Side-chain substitutions in a minibinder against a Tn3 transposase DDE domain-containing protein

The starting design is an 84-residue minibinder that rests mainly on its third and fourth helices. Its target is a Tn3 transposase DDE domain-containing protein from Gammaproteobacteria, possibly a single domain of it. All complexes described here are computer models, and the binding outcomes drawn from them are predicted rather than measured.

Target sequence: MLDLYKQIPPTRITDLLLEVDAATGFTEAFTHLRTGAPCADRIGLMNVILAEGINLGLRKMADATNTHTFWELIRIGRWHVEGEAYDRALAMVVEASASSDGQFLLQTR

Starting design: DSGFFGKMSKKEKKKFIKKLSKNFGVPEENVETMVELVEAFDDEDKPEKKESKKFLLLALLFAYAKGKSGEELFAAVFEIQLLQ

Folding the sequences together gives this model.
Amino acid sequence: MLDLYKQIPPTRITDLLLEVDAATGFTEAFTHLRTGAPCADRIGLMNVILAEGINLGLRKMADATNTHTFWELIRIGRWHVEGEAYDRALAMVVEASASSDGQFLLQTR
Amino acid sequence: DSGFFGKMSKKEKKKFIKKLSKNFGVPEENVETMVELVEAFDDEDKPEKKESKKFLLLALLFAYAKGKSGEELFAAVFEIQLLQ
């Protein structure tokens, strides 16, 4: 059931990142600095990644999305988002592109 | 290899675009357009942001290779730019 009367649609770039994650698993590269666990909040993680990529502050990102508070995004960034994680995620995207015709098979696995 | 986005020579950038084109199966013209679009989001030289921009570029290229139109990708990226 579509909720067509809502005034604030989700951003298209976040939807694109969700599709990329479904095909590549790149969010698993953003492991918690203490525990090594993947980030449990994929949407919040994508919001932090996007905010950094377009040079948008996390406060503005929180206000724009209405899905996460500023403090939730800060916590995700502090514990999960760092340069080595980006390097790992980039490698996952590159490796998945080498077998790109099979991305829908991830669903059957 | 961590020297791209605003720090690469013209020669290094051309090599990078060729590697991306071959890896993702996307014509070089389209890769170059995507690189230019991602670079347009950043109007300053803050080198600590290059890893997130590099990742964002590659994620967008991956989506493009999977059948998203360039117009869908451009519109999504442009909408976020307007938040600034």

Binder helix 3 lies across a largely hydrophobic, helical surface, with Phe55 among the target's Phe26, Ile49, Tyr86, Ala89 and Val93, and Phe62 beside the target's Val20, Ala23, Thr24, Val93, Ala96 and Ser97. Helix 4 covers the target's Arg12, Ile13, Leu50 and Ile54, while helix 1 reaches its Val93 and Ser97. Every substitution is in the binder, and each mutant is compared with the parent sequence, the best design up to that point.

1. Phe24→Ile/Gln84→Ala is expected to be a much weaker binder. In the parent sequence, Phe24 of helix 1 lies against the target's Val93 and Ser97, and terminal Gln84 hydrogen-bonds to the backbone of target Ile54. The mutant cannot be placed reliably on the target, and either the missing ring or the missing amide could be responsible.

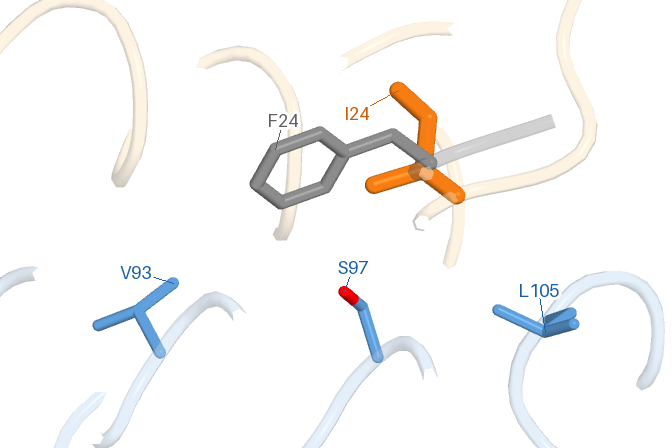
Phe24→Ile near target Val93 and Ser97, with the old side chain in gray, the new one in orange and target residues in blue. Each close-up shows one of several predicted models, with close polar atoms joined by dashes; the discussion ignores those that don't recur across predictions.

2. Ile80→Arg/Leu83→Glu underperforms badly in silico and yields no dependable complex. On helix 4, Ile80 covers the target's Ile13, Leu50 and Ile54, while Leu83 only grazes its Leu56 and Ala64. Charges probably suit this nonpolar patch poorly, although the two effects cannot be separated.

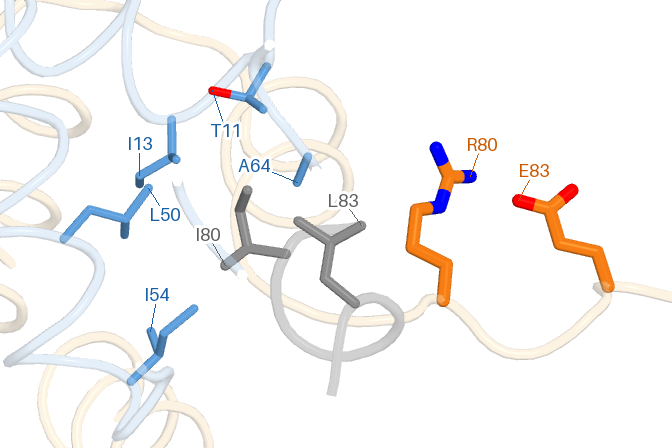
Ile80→Arg/Leu83→Glu overlaid on the parent's pose, near target Ile13, Leu50, Ile54 and Ala64.

3. With Ala59→Ser, the design is expected to be a far weaker binder. Ala59 of helix 3 makes only glancing contact with the target's Leu17 and Val20, and the mutant's placement is uncertain. A hydroxyl may be awkward there in this particular parent, but such light contacts do not explain so large a drop.

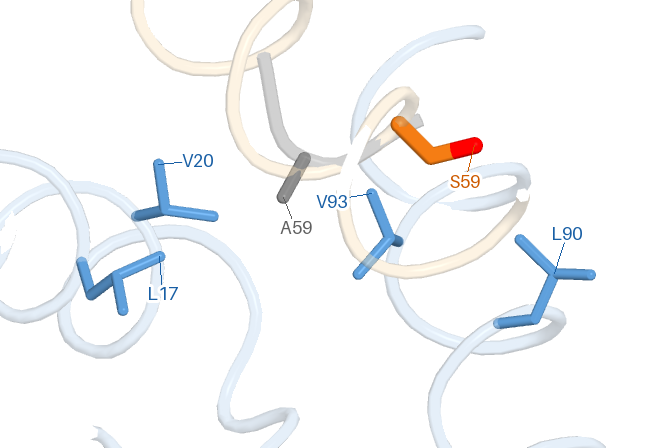
Ala59→Ser beside target Leu17, Val20, Leu90 and Val93.

4. The Lys68→Ile mutant underperforms in silico, with no trustworthy pose. From a binder loop, Lys68 lays its aliphatic stem on target Leu16 and forms a salt bridge with target Glu19. Isoleucine has neither the reach nor the charge to do both, which likely accounts for the loss.

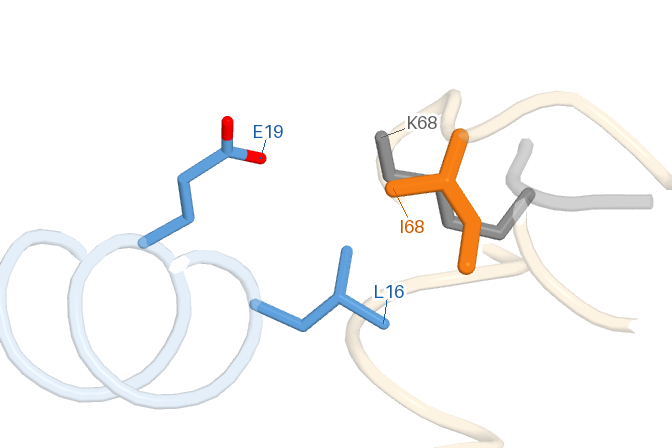
Lys68→Ile with target Leu16 and Glu19.

5. Leu83→Ile is expected to bind about as well as the parent sequence, which stays in place. Leucine brushes the target's Leu56 and Ala64; isoleucine brushes only Leu56, and the binder shifts. This lightly engaged position seems indifferent to the branching of its side chain.

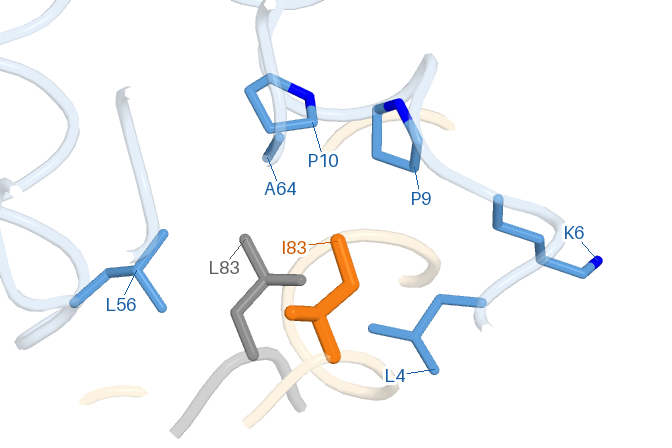
Leu83→Ile near target Pro10, Leu56 and Ala64.

6. Phe55→Leu outperforms in silico and becomes the parent sequence. Leucine keeps the target's Phe26, Ile49, Tyr86 and Ala89, gives up Val93, and adds Phe30 and Leu90. Binder Leu56, Ala59 and Gln84 also come to rest on target Leu17, Val20 and Ile54, respectively. The smaller hydrophobe may let helix 3 settle more closely.

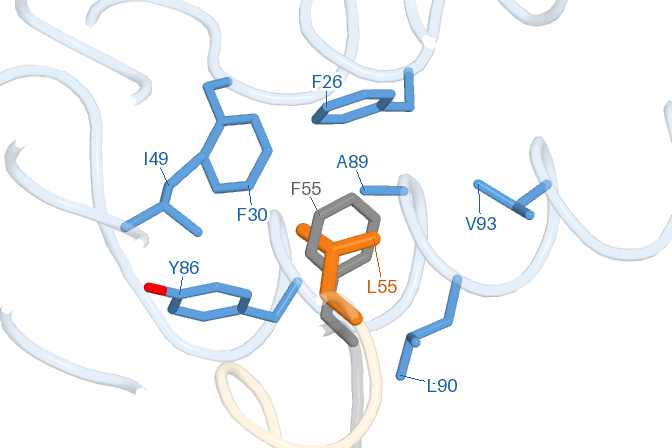
Phe55→Leu among target Phe26, Phe30, Ile49, Tyr86, Ala89, Leu90 and Val93.

7. A much weaker binder is expected from Phe24→Leu/Glu51→Val/Leu73→Gln. These replace the ring on target Val93 and Ser97, a helix 3 glutamate on target Tyr86, and a helix 4 leucine grazing target Leu16. No convincing complex emerges, so the cause is unresolved, although Phe24 is also missing from mutant 1.

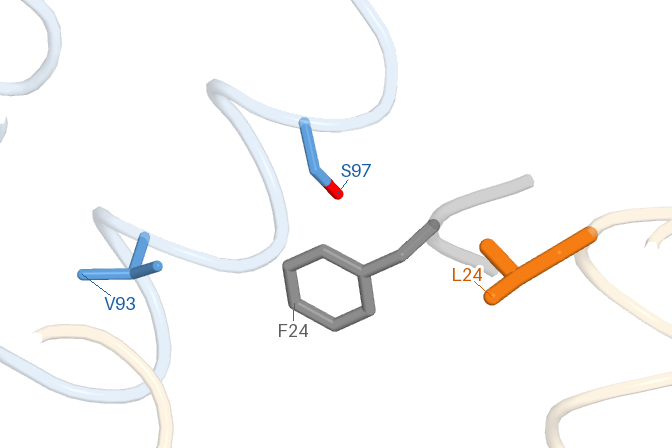
Phe24→Leu overlaid on the parent's pose, beside target Val93 and Ser97.

8. Phe24→Met/Glu51→Leu/Glu79→Phe underperforms by a wide margin in silico, again without a reliable pose. Besides changing the residues facing target Val93 and Tyr86, it removes helix 4's Glu79, which contacts target Thr11 and hydrogen-bonds to the backbone of target Arg12. Isoleucine, leucine and methionine at binder position 24 all accompany large losses, suggesting a need for the ring, but none is tested alone.

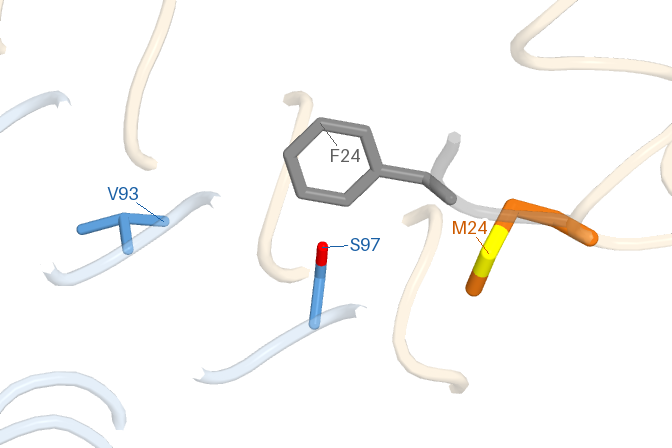
Phe24→Met overlaid on the parent's pose, next to target Val93 and Ser97.

9. Glu79→Gly is expected to be a weaker binder. Glycine loses the contacts with target Thr11 and Arg12 and merely skims target Ile8. Binder Leu73 and Leu83 gain target Leu16 and Pro10, but binder Leu83 and Gln84 lose their packing on target Ile54. The lost hydrogen bond and glycine's low helix propensity may together loosen helix 4.

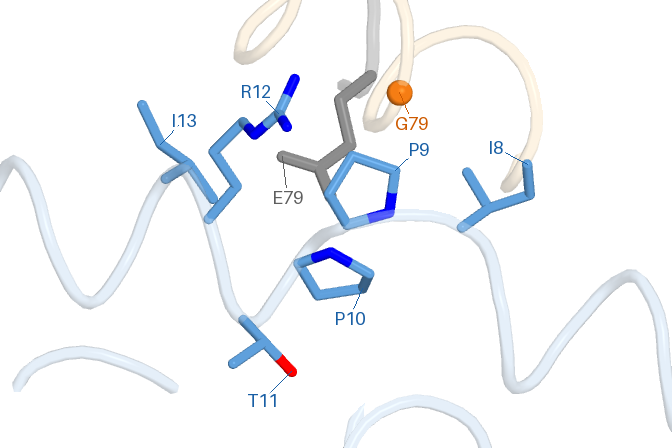
Glu79→Gly beside target Ile8, Thr11, Arg12 and Ile13.

10. In silico, Glu51→Ser underperforms the parent sequence. Glutamate lies on target Tyr86, uncomfortably near the negative charge of target Asp87, whereas serine makes no lasting contact. Elsewhere, binder Leu60 leaves target Leu16, and binder Glu79 trades its backbone hydrogen bond with target Arg12 for a salt bridge. Relieving the repulsion apparently does not make up for the lost packing.

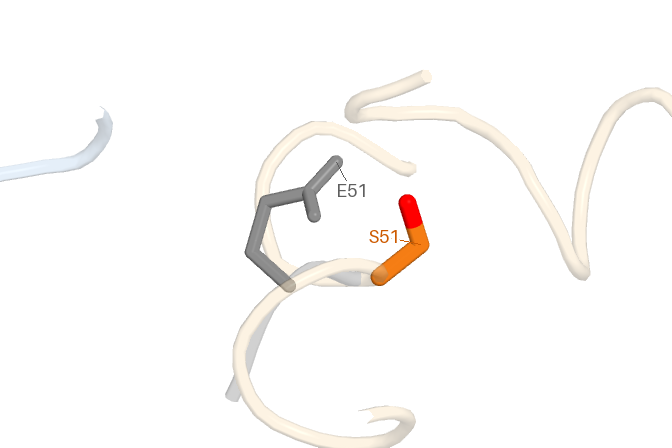
Glu51→Ser with the old binder overlaid on the new pose, where no target residue is near enough to be drawn.

11. Asp43→Thr/Lys49→Arg is expected to be a stronger binder, and both substitutions are carried forward. On helix 3, arginine keeps lysine's contact with target Glu52 and its hydrogen bond to target Asn55, and now also packs against that asparagine. In the preceding loop, Asp43 grazes target Asn55, while threonine has no steady partner. The broader guanidinium group plausibly helps, but removing an acid could too.

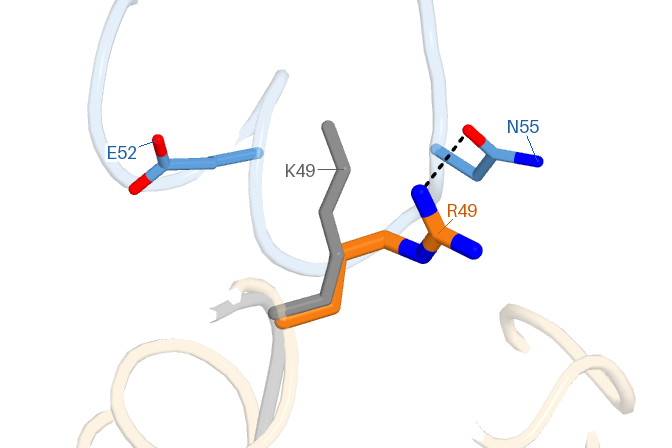
Lys49→Arg with target Glu52 and Asn55.

12. The pair Glu72→Trp/Glu79→Asp underperforms in silico. Where Glu72 of helix 4 hardly reaches target Thr11, tryptophan lies on target Arg12 and Leu16. Asp79 forms a salt bridge with target Arg12, and its hydrogen bond moves from the target's Ile13 backbone to that of Arg12. Binder Leu83 slips from target Ile54 to Leu56. The new contacts look favorable and do not explain the decline.

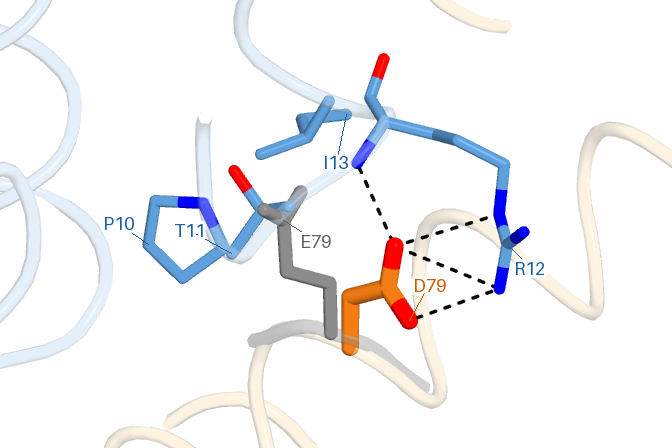
Glu79→Asp among target Pro10, Thr11, Arg12 and Ile13.

13. Glu44→Val/Glu48→Asp/Leu55→Met is expected to be a far weaker binder. Val44 packs on target Asn55, Asp48 loses a faint contact with target Glu52, and Met55 lacks leucine's contacts with target Phe30, Ala89. The binder shifts, pulling its Phe24 off target Val93 and its Leu83 off target Ile54, and breaking its Arg49 hydrogen bond to target Asn55. Flexible methionine may seat helix 3 poorly, though it is not isolated here.

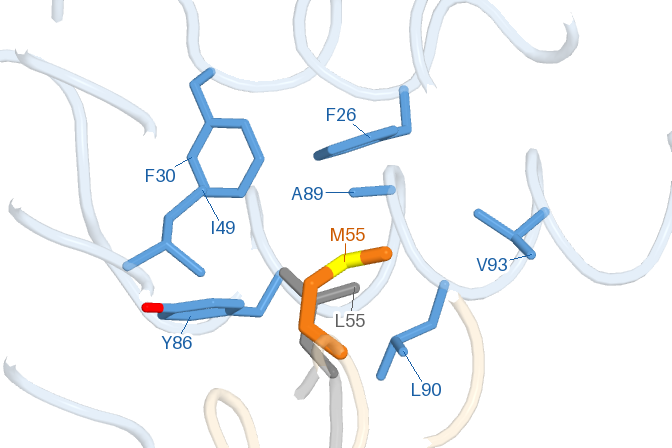
Leu55→Met among target Phe26, Phe30, Ile49, Tyr86, Ala89 and Leu90.

14. Combining Phe41→Trp/Glu72→Leu gives a mutant that underperforms in silico. The larger ring at loop position 41 still touches only target Ile54, and Leu72 finds no stable contact. Binder Leu56 moves from target Gly53 to Ile49, and binder Lys68 replaces Leu60 on target Leu16. The added hydrophobic surface seems to rearrange the interface without extending it.

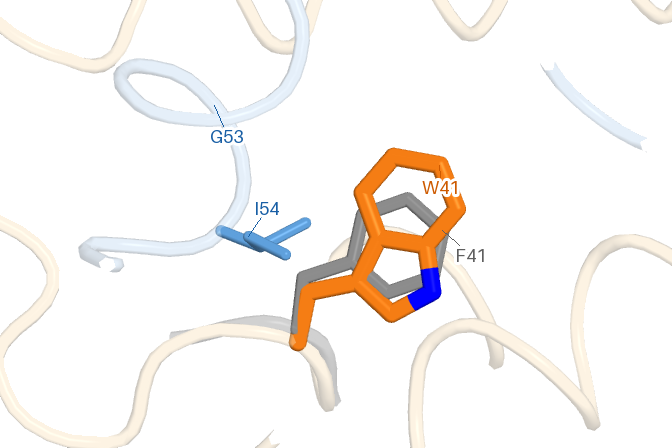
Phe41→Trp beside target Gly53 and Ile54.

15. Glu51→Lys/Ala75→Glu/Ala76→Ile outperforms in silico and is the next parent sequence. Lys51 retains target Tyr86, adds Gly83, and turns the repulsion from target Asp87 into a salt bridge. On helix 4, Glu75 pairs with target Arg12, where alanine only skimmed Thr11, and Ile76 covers target Arg12 as well as Ile13. Better charge matching and fuller packing could both contribute, and no one substitution can take the credit.

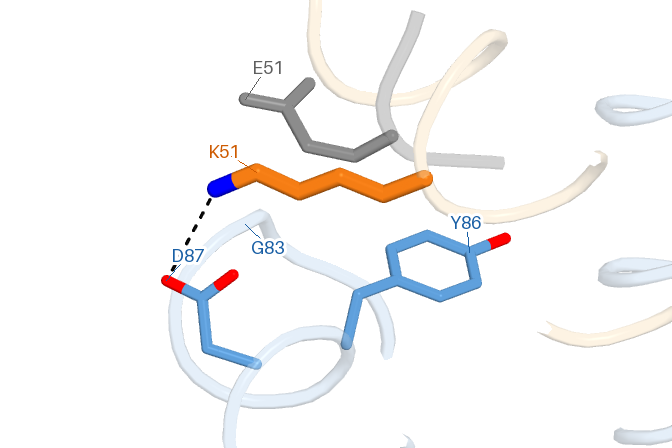
Glu51→Lys with target Gly83, Tyr86 and Asp87.

16. A stronger binder is expected from Glu44→Ser/Ala59→Ser/Ile80→Ala, and all three substitutions are kept. Ser44 stays on target Asn55 and Ser59 on target Val20, while Ala80 keeps target Ile13 but loses Leu50 and Ile54. Binder Thr43 gains a backbone hydrogen bond to target Asn55, and binder Glu72 and Glu79 make new polar bonds with target Arg12, although binder Leu55 loses target Phe30 and Ile49. A smaller residue at 80 may let helix 4 reseat. Ala59→Ser, costly in mutant 3, is tolerated here, so its effect appears to depend on context.

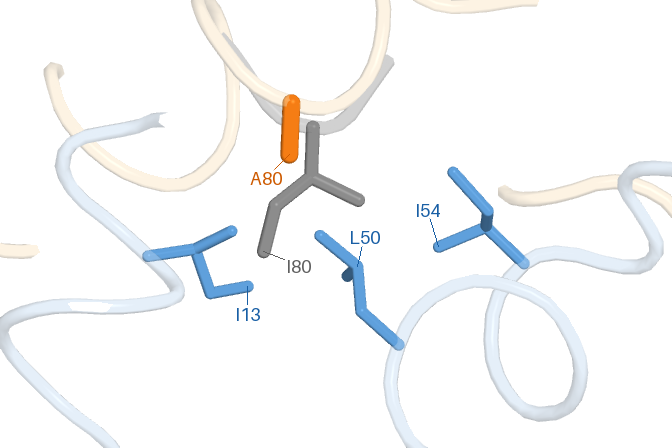
Ile80→Ala near target Ile13, Leu50 and Ile54.

17. Ser52→Thr underperforms sharply in silico. This helix 3 serine hydrogen-bonds to the backbone of target Ile49 and Gly53. Threonine packs against those residues and bonds to target Tyr86 instead. The links from binder Thr43 to target Asn55 and binder Glu72 to target Arg12 also vanish. The site is probably too tight to take a methyl group and keep the hydroxyl aimed at the backbone.

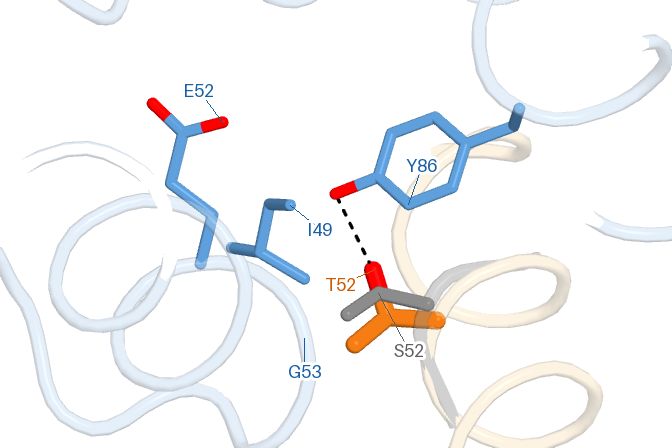
Ser52→Thr among target Ile49, Glu52, Gly53 and Tyr86.

18. The mutant Asn23→Val/Ala65→Glu/Lys68→Arg is expected to be a weaker binder. Val23 of helix 1 loses a backbone hydrogen bond to target Ser97. Glu65 of helix 3 gains a bond to that serine but brings its charge near target Asp101. Arg68 keeps the salt bridge with target Glu19 yet leaves Leu16, and binder Thr43 and Ser44 leave target Asn55. Any of these could contribute.

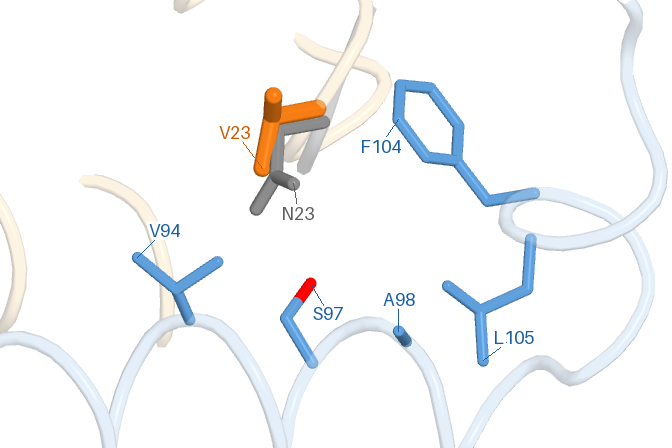
Asn23→Val near target Val94, Ser97 and Ala98.

19. Leu55→Phe/Phe62→Tyr/Gln84→Val underperforms in silico. Phe55 trades target Tyr86 for Val93, Tyr62 keeps the same neighbors as phenylalanine, and Val84 packs on target Ile54 without glutamine's hydrogen bond to its backbone. Binder Ser59 also leaves target Val20. The result agrees with the preference for leucine in mutant 6, although the other substitutions may share the cost.

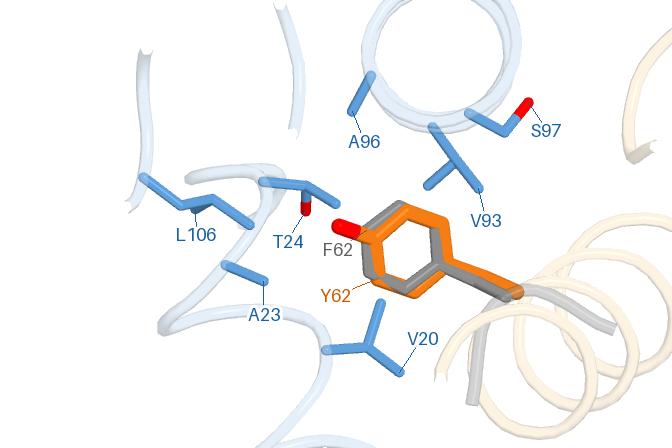
Phe62→Tyr among target Val20, Ala23, Thr24, Val93, Ala96 and Ser97.

The best design is mutant 16, which carries Asp43→Thr/Glu44→Ser/Lys49→Arg/Glu51→Lys/Phe55→Leu/Ala59→Ser/Ala75→Glu/Ala76→Ile/Ile80→Ala. It is expected to be a much stronger binder than the starting design, and its interface is modeled with confidence.

Final design: DSGFFGKMSKKEKKKFIKKLSKNFGVPEENVETMVELVEAFDTSDKPERKKSKKLLLLSLLFAYAKGKSGEELFEIVFEAQLLQ

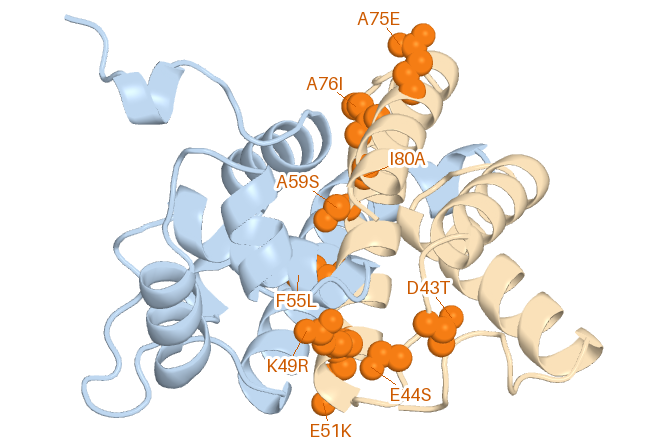
The whole final complex, with the target in pale blue, the binder in pale orange and side chains that differ from the start as orange spheres.

The predictions favor a hydrophobic center with closely fitted side chains. Binder position 55 does best with leucine against the target's Phe26, Tyr86, Ala89 and Leu90, and position 52 with a serine that reaches the backbone of target Ile49 and Gly53. Binder Phe24 and Phe62 cover the target's Val93 and Ser97 and are worth keeping, although neither is changed alone. Over target Ile13, the best design has isoleucine at 76 and alanine at 80.

Around that center, the predictions favor complementary charges: binder Lys51 for target Asp87, Lys68 for target Glu19 and Leu16, Arg49 for target Glu52 and Asn55, and glutamates at 72, 75 and 79 around target Arg12. Single substitutions argue against threonine at binder position 52, serine at 51, isoleucine at 68 and glycine at 79. Combined substitutions suggest, less firmly, avoiding charges at 80 and 83, an acid near target Asp101, and tryptophan at 41 or 72.